User: The target is a metal-binding protein from Alphaproteobacteria.

Target sequence: MQNDPQSSAESELLVCVKCRRGPEAPADDRRPGRRLYDRLCALGPPAGVRLRAVECLQNCEAGCTVALRGAGRWTYVYGQLDDEAHAETLLDGAGRYHATADGLIPWRERPEHFKRNCVARVPPATFPDPLQETDQ

Starting antibody Fv, numbered sequentially along each chain: VH: QVQLQESGPGLVKPSETLSLTCTVSGFSLSKQLWSWIRQPPGKGLEWIGYIFSDGLTKFHSPLKSRVTISVDTSKNQFSLKLSSVTAADTAVYYCAKIPGGYDPYSTSNTYKGYWGQGTLVTVSS VL: DIQMTQSPSSLSASVGDRVTITCRASENIINWLAWYQQKQGKAPKLLLYAGSNLEDGVPSRFSGSGSGTDYTLTISSLQPEDFATYFCQHLFKSPRTFGQGTKLEIK

This is the structural model for those sequences.
Amino acid sequence: MQNDPQSSAESELLVCVKCRRGPEAPADDRRPGRRLYDRLCALGPPAGVRLRAVECLQNCEAGCTVALRGAGRWTYVYGQLDDEAHAETLLDGAGRYHATADGLIPWRERPEHFKRNCVARVPPATFPDPLQETDQ
Amino acid sequence: QVQLQESGPGLVKPSETLSLTCTVSGFSLSKQLWSWIRQPPGKGLEWIGYIFSDGLTKFHSPLKSRVTISVDTSKNQFSLKLSSVTAADTAVYYCAKIPGGYDPYSTSNTYKGYWGQGTLVTVSS
Amino acid sequence: DIQMTQSPSSLSASVGDRVTITCRASENIINWLAWYQQKQGKAPKLLLYAGSNLEDGVPSRFSGSGSGTDYTLTISSLQPEDFATYFCQHLFKSPRTFGQGTKLEIK
């Protein structure tokens, strides 16, 4: 697994496998989040993107939820994902995310779902505090 | 040894339904995508659609209204039905597992591709 | 739909030649591309997946390169068994369309 460190800085697609669409909690393998995860695994991730299951992203009742992250990149949390409609869209977005240095996909290149359904974004750990001026 | 084998009638009358079954041996259908592709004689390859083992399908848009793909995991088989056929549907039909993205952390071999040998289906009165 | 355009549509070459076949996608497919070899009367055989990864059992004279919209299959030293039709296919999203094919003929 040895690659150029800058070009091989891995991105992760974290998939909540416990997400559901209503008050019922179906068996784990029937939950929309688990079905989404299984379909993403069958399709396979784009180069440089690692699929990972997580048990909760604290958005489980608002449709399927995922997070995209990578070293030096902004972390994005997306909700309202549909396990039947969005698996390919999500891998499209994950690949585009990974192709950027900072996780900021140009607006015109973002999948439509990513434009409207960002729950949160979090800067990388080295992001300067906007309220502190380093030359002042 | 993974093998895919198409079966079904080689001759179908216009306006009737083309029906094919793919039997998979040496590999489980579970948690994989299974595809149908066709090739008219002397022409290129046309992706028809896929089915995920839980029943989710995606189809080539022009064919969507005429295509059904189904899976029977107990028989390790998946099937194609194409309704209202015309001479334009004459082709060699392949079942296949098309490679997915490569995931070095996965043991599922999603990146591997397998094809059946193909079966010619002729649409003729 | 993503259109896959191969060039050339046919080419003649001699054993030992270096051969290059190109595939252009109508939009960025992020290295989600497979290359296939199809001999007359046979099913396609996978050569490369995810742009440049060699399928098991495929000779190392086959290689893939490219990124974004432009991808290349190279055969470094053509052998008699390599005369066939070659197809690219994107695997990025549905429909998973193929290029038109490139027929490689012996000179």

Expert: The structures and binding effects described here are all computed, not measured.

User: The first mutant swaps Y to S at position 105 and T to Y at position 110 in VH, plus S to D at position 94 in VL. What happens?

Expert: It comes out far behind in the prediction. In CDR-H3, the swaps give up contacts with target E10, R50 and A42, and the pose shifts. In CDR-L3, S94 hydrogen-bonds to target E88, whereas D94 sets one negative charge beside another. Repulsion plausibly contributes, though no swap is isolated.

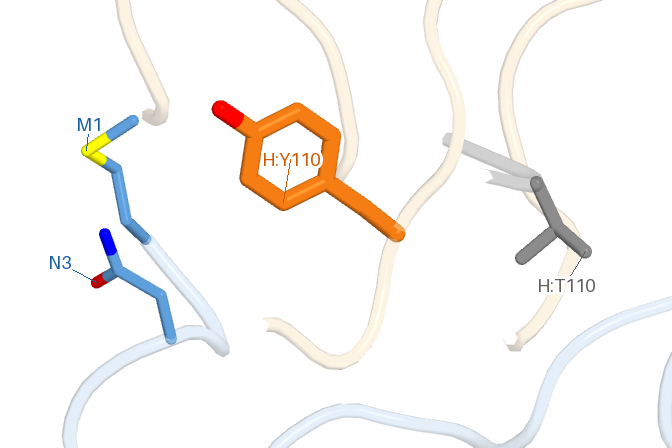
VH T to Y at position 110 near target M1 and N3, with the old binder laid onto the new pose, the old side chain gray, the new orange and target residues blue. Here and below, any dashes link polar atoms that lie close in one sampled model; the text goes by what most predictions agree on, which may be fewer bonds.

User: What about K to R at position 93 and S to H at position 94 in VL?

Expert: The modelled interaction gets weaker. H94 still hydrogen-bonds to target E88, but R93 lacks the old lysine's packing against it. VH Y50 and VL R96 also lose hold of E88, which may explain the drop.

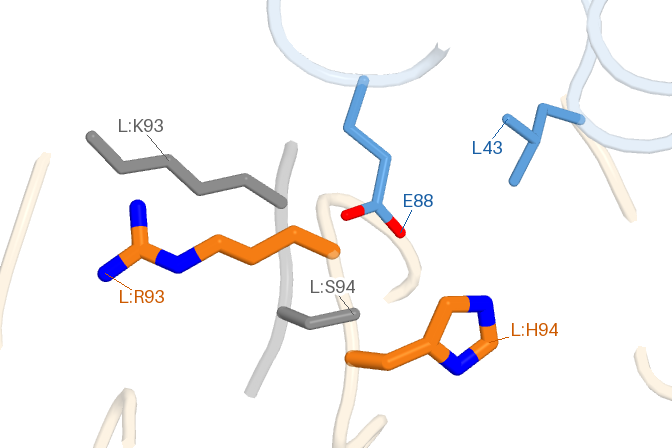
VL K to R at position 93 and S to H at position 94, with target L43 and E88.

User: And G to R at position 101 in VH, with N to K at position 28 in VL?

Expert: The predicted effect is strongly negative. VL K28, in CDR-L1, gains a salt bridge to target E109. However, VH R101 rests against target P45 without the glycine's backbone hydrogen bond to target L43. This part of CDR-H3 may need a small residue.

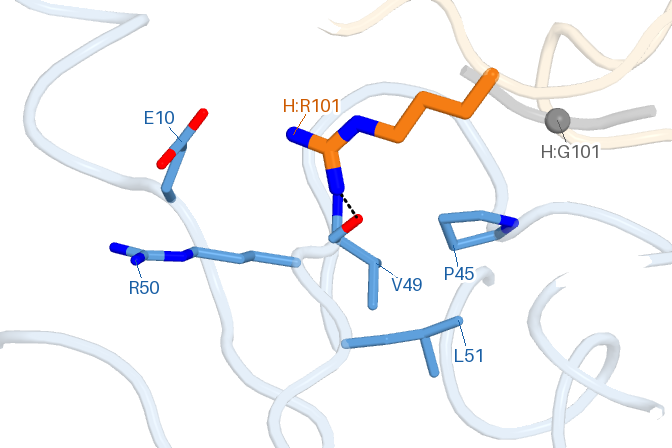
VH G to R at position 101 near target P45, R50 and L51, with the old binder laid onto the new pose.

User: How about L to Y at position 33, Y to F at position 50 and Y to H at position 105, all in VH?

Expert: Predicted binding is about unchanged, so the starting design remains the parent sequence. Y33, in CDR-H1, adds target R39 to its packing on A42 and L43. F50, in CDR-H2, has no hydroxyl to offer target E88, and H105 loses target E10 and R50. Gains and losses may cancel.

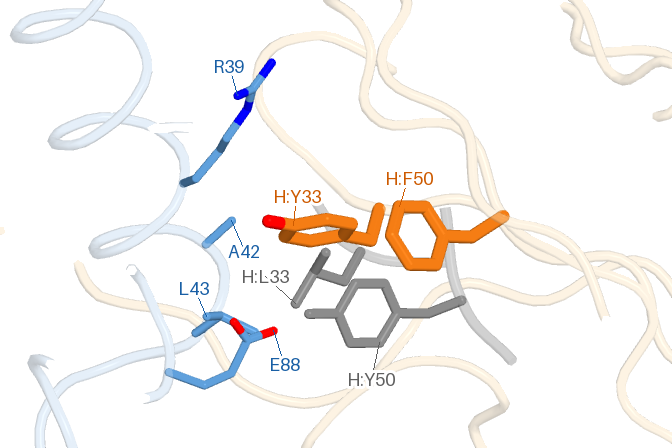
VH L to Y at position 33 and Y to F at position 50, with target R39, A42, L43 and E88.

User: Suppose VL takes W to R at position 32, K to R at position 93 and S to H at position 94?

Expert: This mutant is more likely to bind, by the model, and becomes the parent sequence. In CDR-L1, W32 lies against target P45, P46 and L91, while R32 hydrogen-bonds to the backbone of target G44. VH Y102 gains a backbone hydrogen bond to target C41 and packs against P45 and L51. VL R93 and H94 both contact target E88. That pair falls behind on its own, so R32 makes the difference in this combination, perhaps because arginine suits the loop's backbone carbonyls.

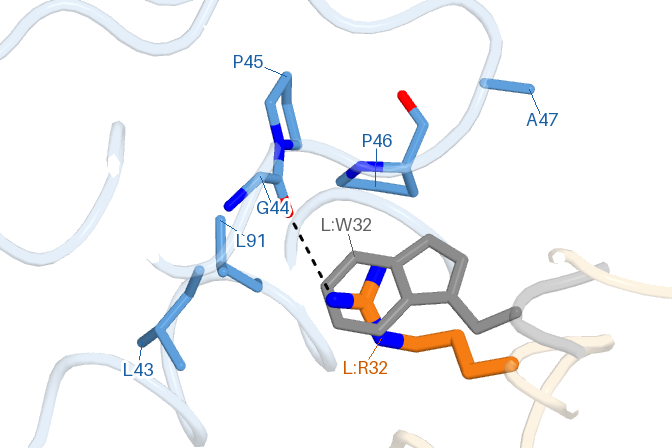
VL W to R at position 32, with target G44, P45, P46 and L91.

User: What of K to P at position 58 in VH, with N to D at position 28 and F to L at position 92 in VL?

Expert: They are predicted to impair binding. VL D28 gains a salt bridge to target R96, and VL L92 keeps the packing on target D92. Proline, though, removes VH K58's hydrogen bond to the backbone of target E84 and may strain CDR-H2.

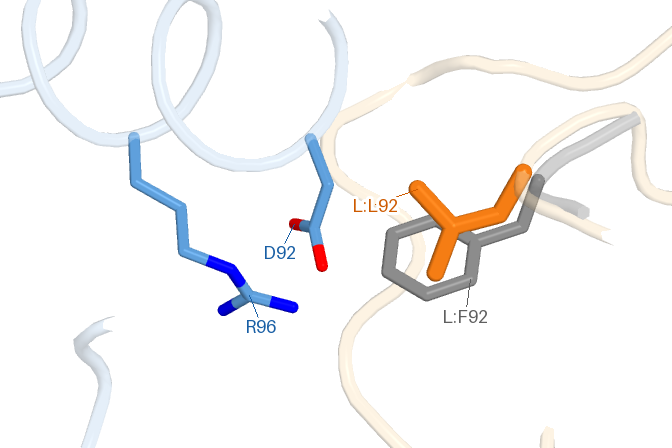
VL F to L at position 92, with target D92 and R96.

User: And in VH, Y to Q at position 50, D to N at position 54 and G to E at position 101?

Expert: The mutant is much less likely to bind, by the model, and cannot be placed reliably. In the parent sequence, Y50 hydrogen-bonds to target E88, D54 pairs with target R39, and G101 grazes target C41, A42 and G44. Lost charge pairing or crowding could be responsible.

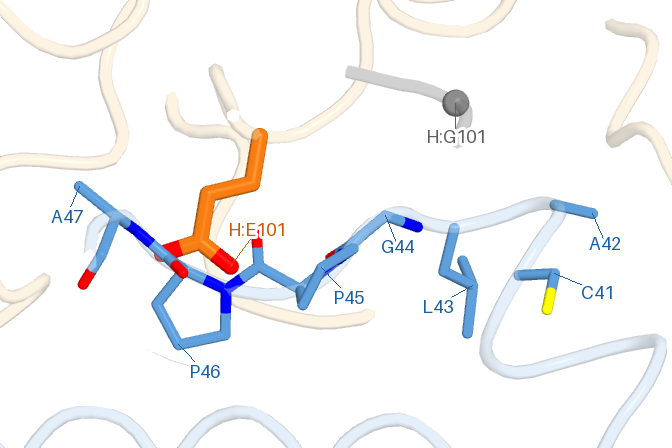
VH G to E at position 101 near target C41, A42 and G44, with the mutant laid onto the parent sequence's pose.

User: What about D to Y at position 54 in VH and R to F at position 32 in VL?

Expert: The modelled interaction gets much weaker, and the pose is uncertain. Tyrosine cannot form a salt bridge to target R39, and phenylalanine's ring cannot hydrogen-bond to target G44. Either loss may matter.

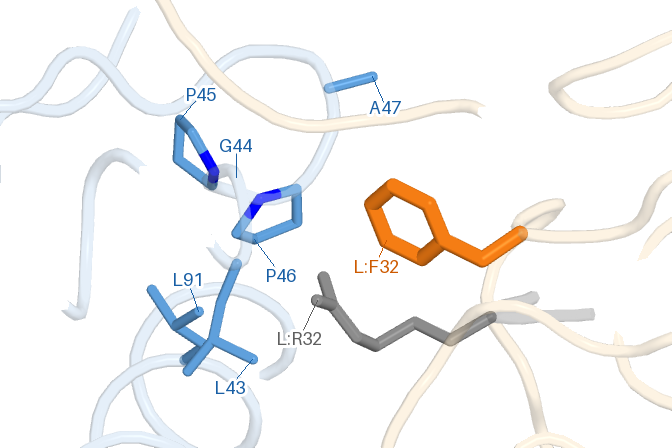
VL R to F at position 32, with target G44, P45 and L91.

User: How do L to Q at position 56 and Y to L at position 105 in VH fare?

Expert: They come out far behind in the prediction. Q56, in CDR-H2, keeps the packing on target R39 and E84 and adds a hydrogen bond to R39. L105 loses only glancing contacts. VH Y50 releases target E88, and VH K58 moves from target E84 to E88. These mixed changes don't readily explain so large a drop.

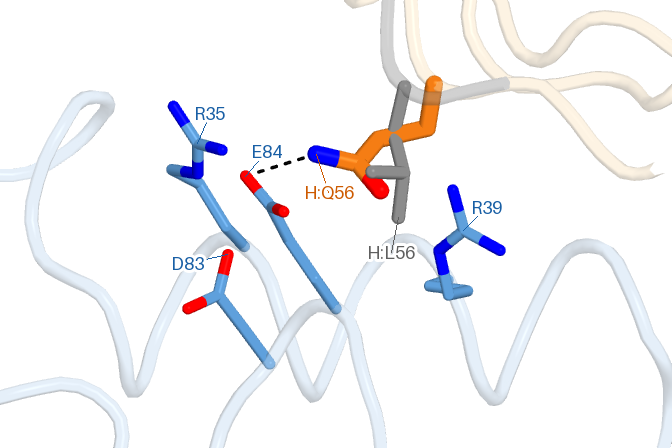
VH L to Q at position 56, with target R39 and E84.

User: And L to A at position 56 in VH, with R to W at position 32 in VL?

Expert: The predicted effect is heavily negative, with no dependable pose. Alanine is probably too short to cover target R39 and E84, and restoring tryptophan removes the arginine that reaches target G44.

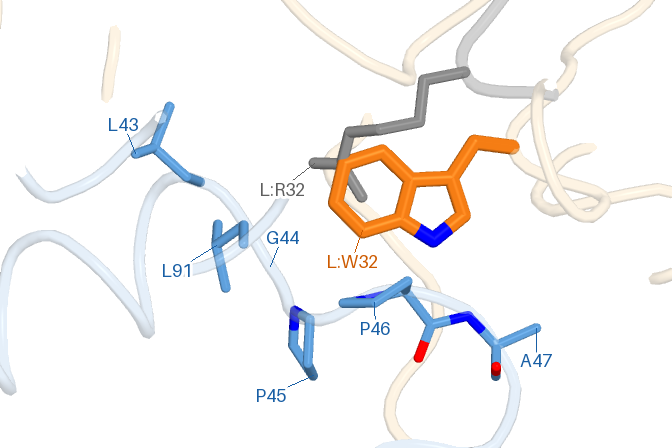
VL R to W at position 32, with target G44, P45, P46 and L91.

User: Suppose VH takes Y to F at position 50, L to I at position 56 and G to M at position 100?

Expert: That is predicted to impair binding severely, and the placement is unclear. F50 also appears in the mutant that breaks even, so suspicion leans toward the others. Isoleucine branches differently from leucine, and methionine adds bulk where G100 skims target L43, G44 and P45.

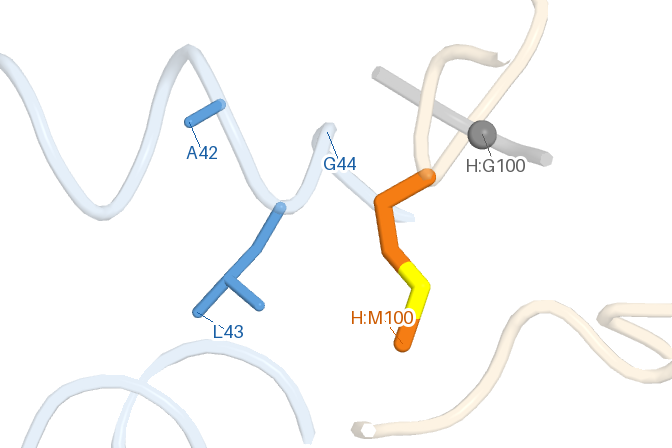
VH G to M at position 100, with target A42, L43 and G44.

User: What about L to I at position 56 and G to I at position 101 in VH, with R to G at position 32 in VL?

Expert: The modelled interaction is far weaker, with no trustworthy pose. VL loses the side chain that binds target G44, VH I101 may crowd the same loop, and VH I56 may fit target R39 and E84 poorly. Their effects cannot be separated.

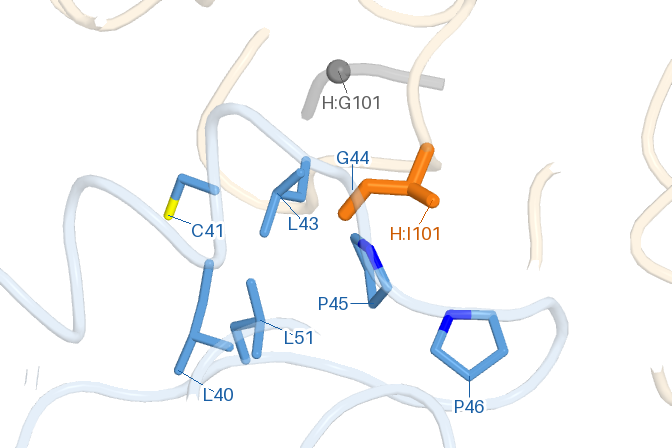
VH G to I at position 101 near target C41, G44 and P45, with the mutant laid onto the parent sequence's pose.

User: And L to I at position 29 with L to V at position 33 in VH?

Expert: This CDR-H1 pair comes out ahead in the prediction and is carried forward. Neither residue at position 29 steadily contacts the target. V33 packs on both target A42 and L43, where L33 now reaches only L43, and VH Y50 also meets L43. The smaller valine may let this hydrophobic patch sit closer, though I29 could help indirectly.

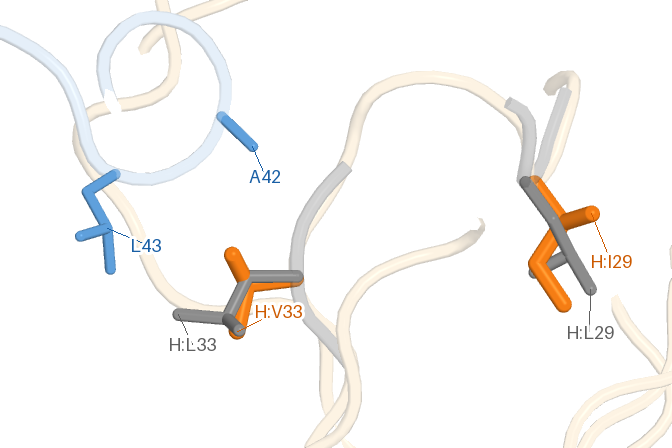
VH L to V at position 33 and L to I at position 29, with target A42 and L43.

User: What about F to L at position 92 and R to Y at position 96 in VL?

Expert: The predicted effect is positive, and both swaps are kept. L92 still rests on target D92. Y96 replaces a salt bridge to target E88 with a hydrogen bond and packing. VL R93 gains a salt bridge to target D92, and VL R32 meets target L91, while VH Y50 leaves target L43. CDR-L3 may fit this helix better, but neither swap is tested alone.

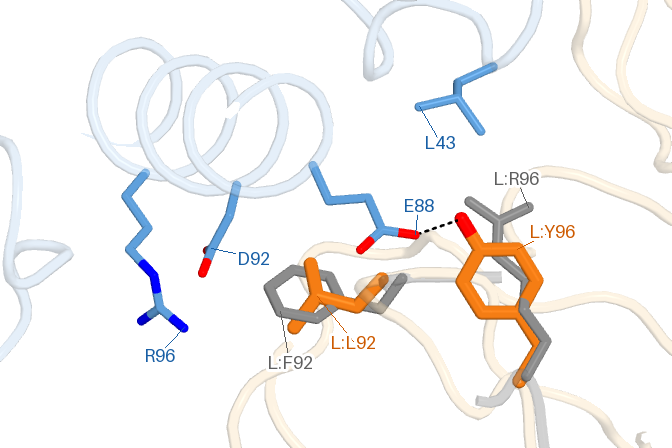
VL F to L at position 92 and R to Y at position 96, with target E88 and D92.

User: Which design is best overall?

Expert: That last mutant, which is predicted to bind far better than the start, with a confidently modelled interface.

Final sequence: VH: QVQLQESGPGLVKPSETLSLTCTVSGFSISKQVWSWIRQPPGKGLEWIGYIFSDGLTKFHSPLKSRVTISVDTSKNQFSLKLSSVTAADTAVYYCAKIPGGYDPYSTSNTYKGYWGQGTLVTVSS VL: DIQMTQSPSSLSASVGDRVTITCRASENIINRLAWYQQKQGKAPKLLLYAGSNLEDGVPSRFSGSGSGTDYTLTISSLQPEDFATYFCQHLLRHPYTFGQGTKLEIK

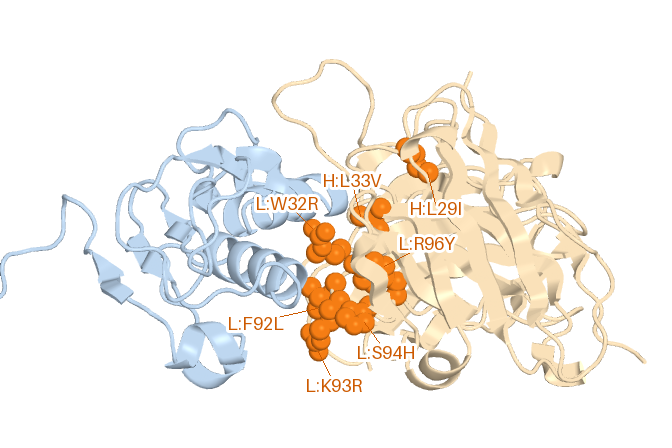
The final complex, with the target pale blue, the binder pale orange and side chains that differ from the start as orange spheres.

User: What does this target want from a binder?

Expert: The predictions favor hydrogen-bond donors around target E88, supplied by VH Y50 and VL H94 and Y96. They favor opposite charges at target R39 and D92, from VH D54 and VL R93. Target A42 and L43 suit hydrophobic packing from VH V33 and F52, with VH I98 also on L43. VL R32 and VH Y102 hold the target backbone at C41, L43 and G44, while VH L56 and K58 meet target E84.

They disfavor an acid at VL 94, bulk at VH 100 or 101, and replacing VH D54, VH L56 or VL R32, although these warnings all come from combined swaps.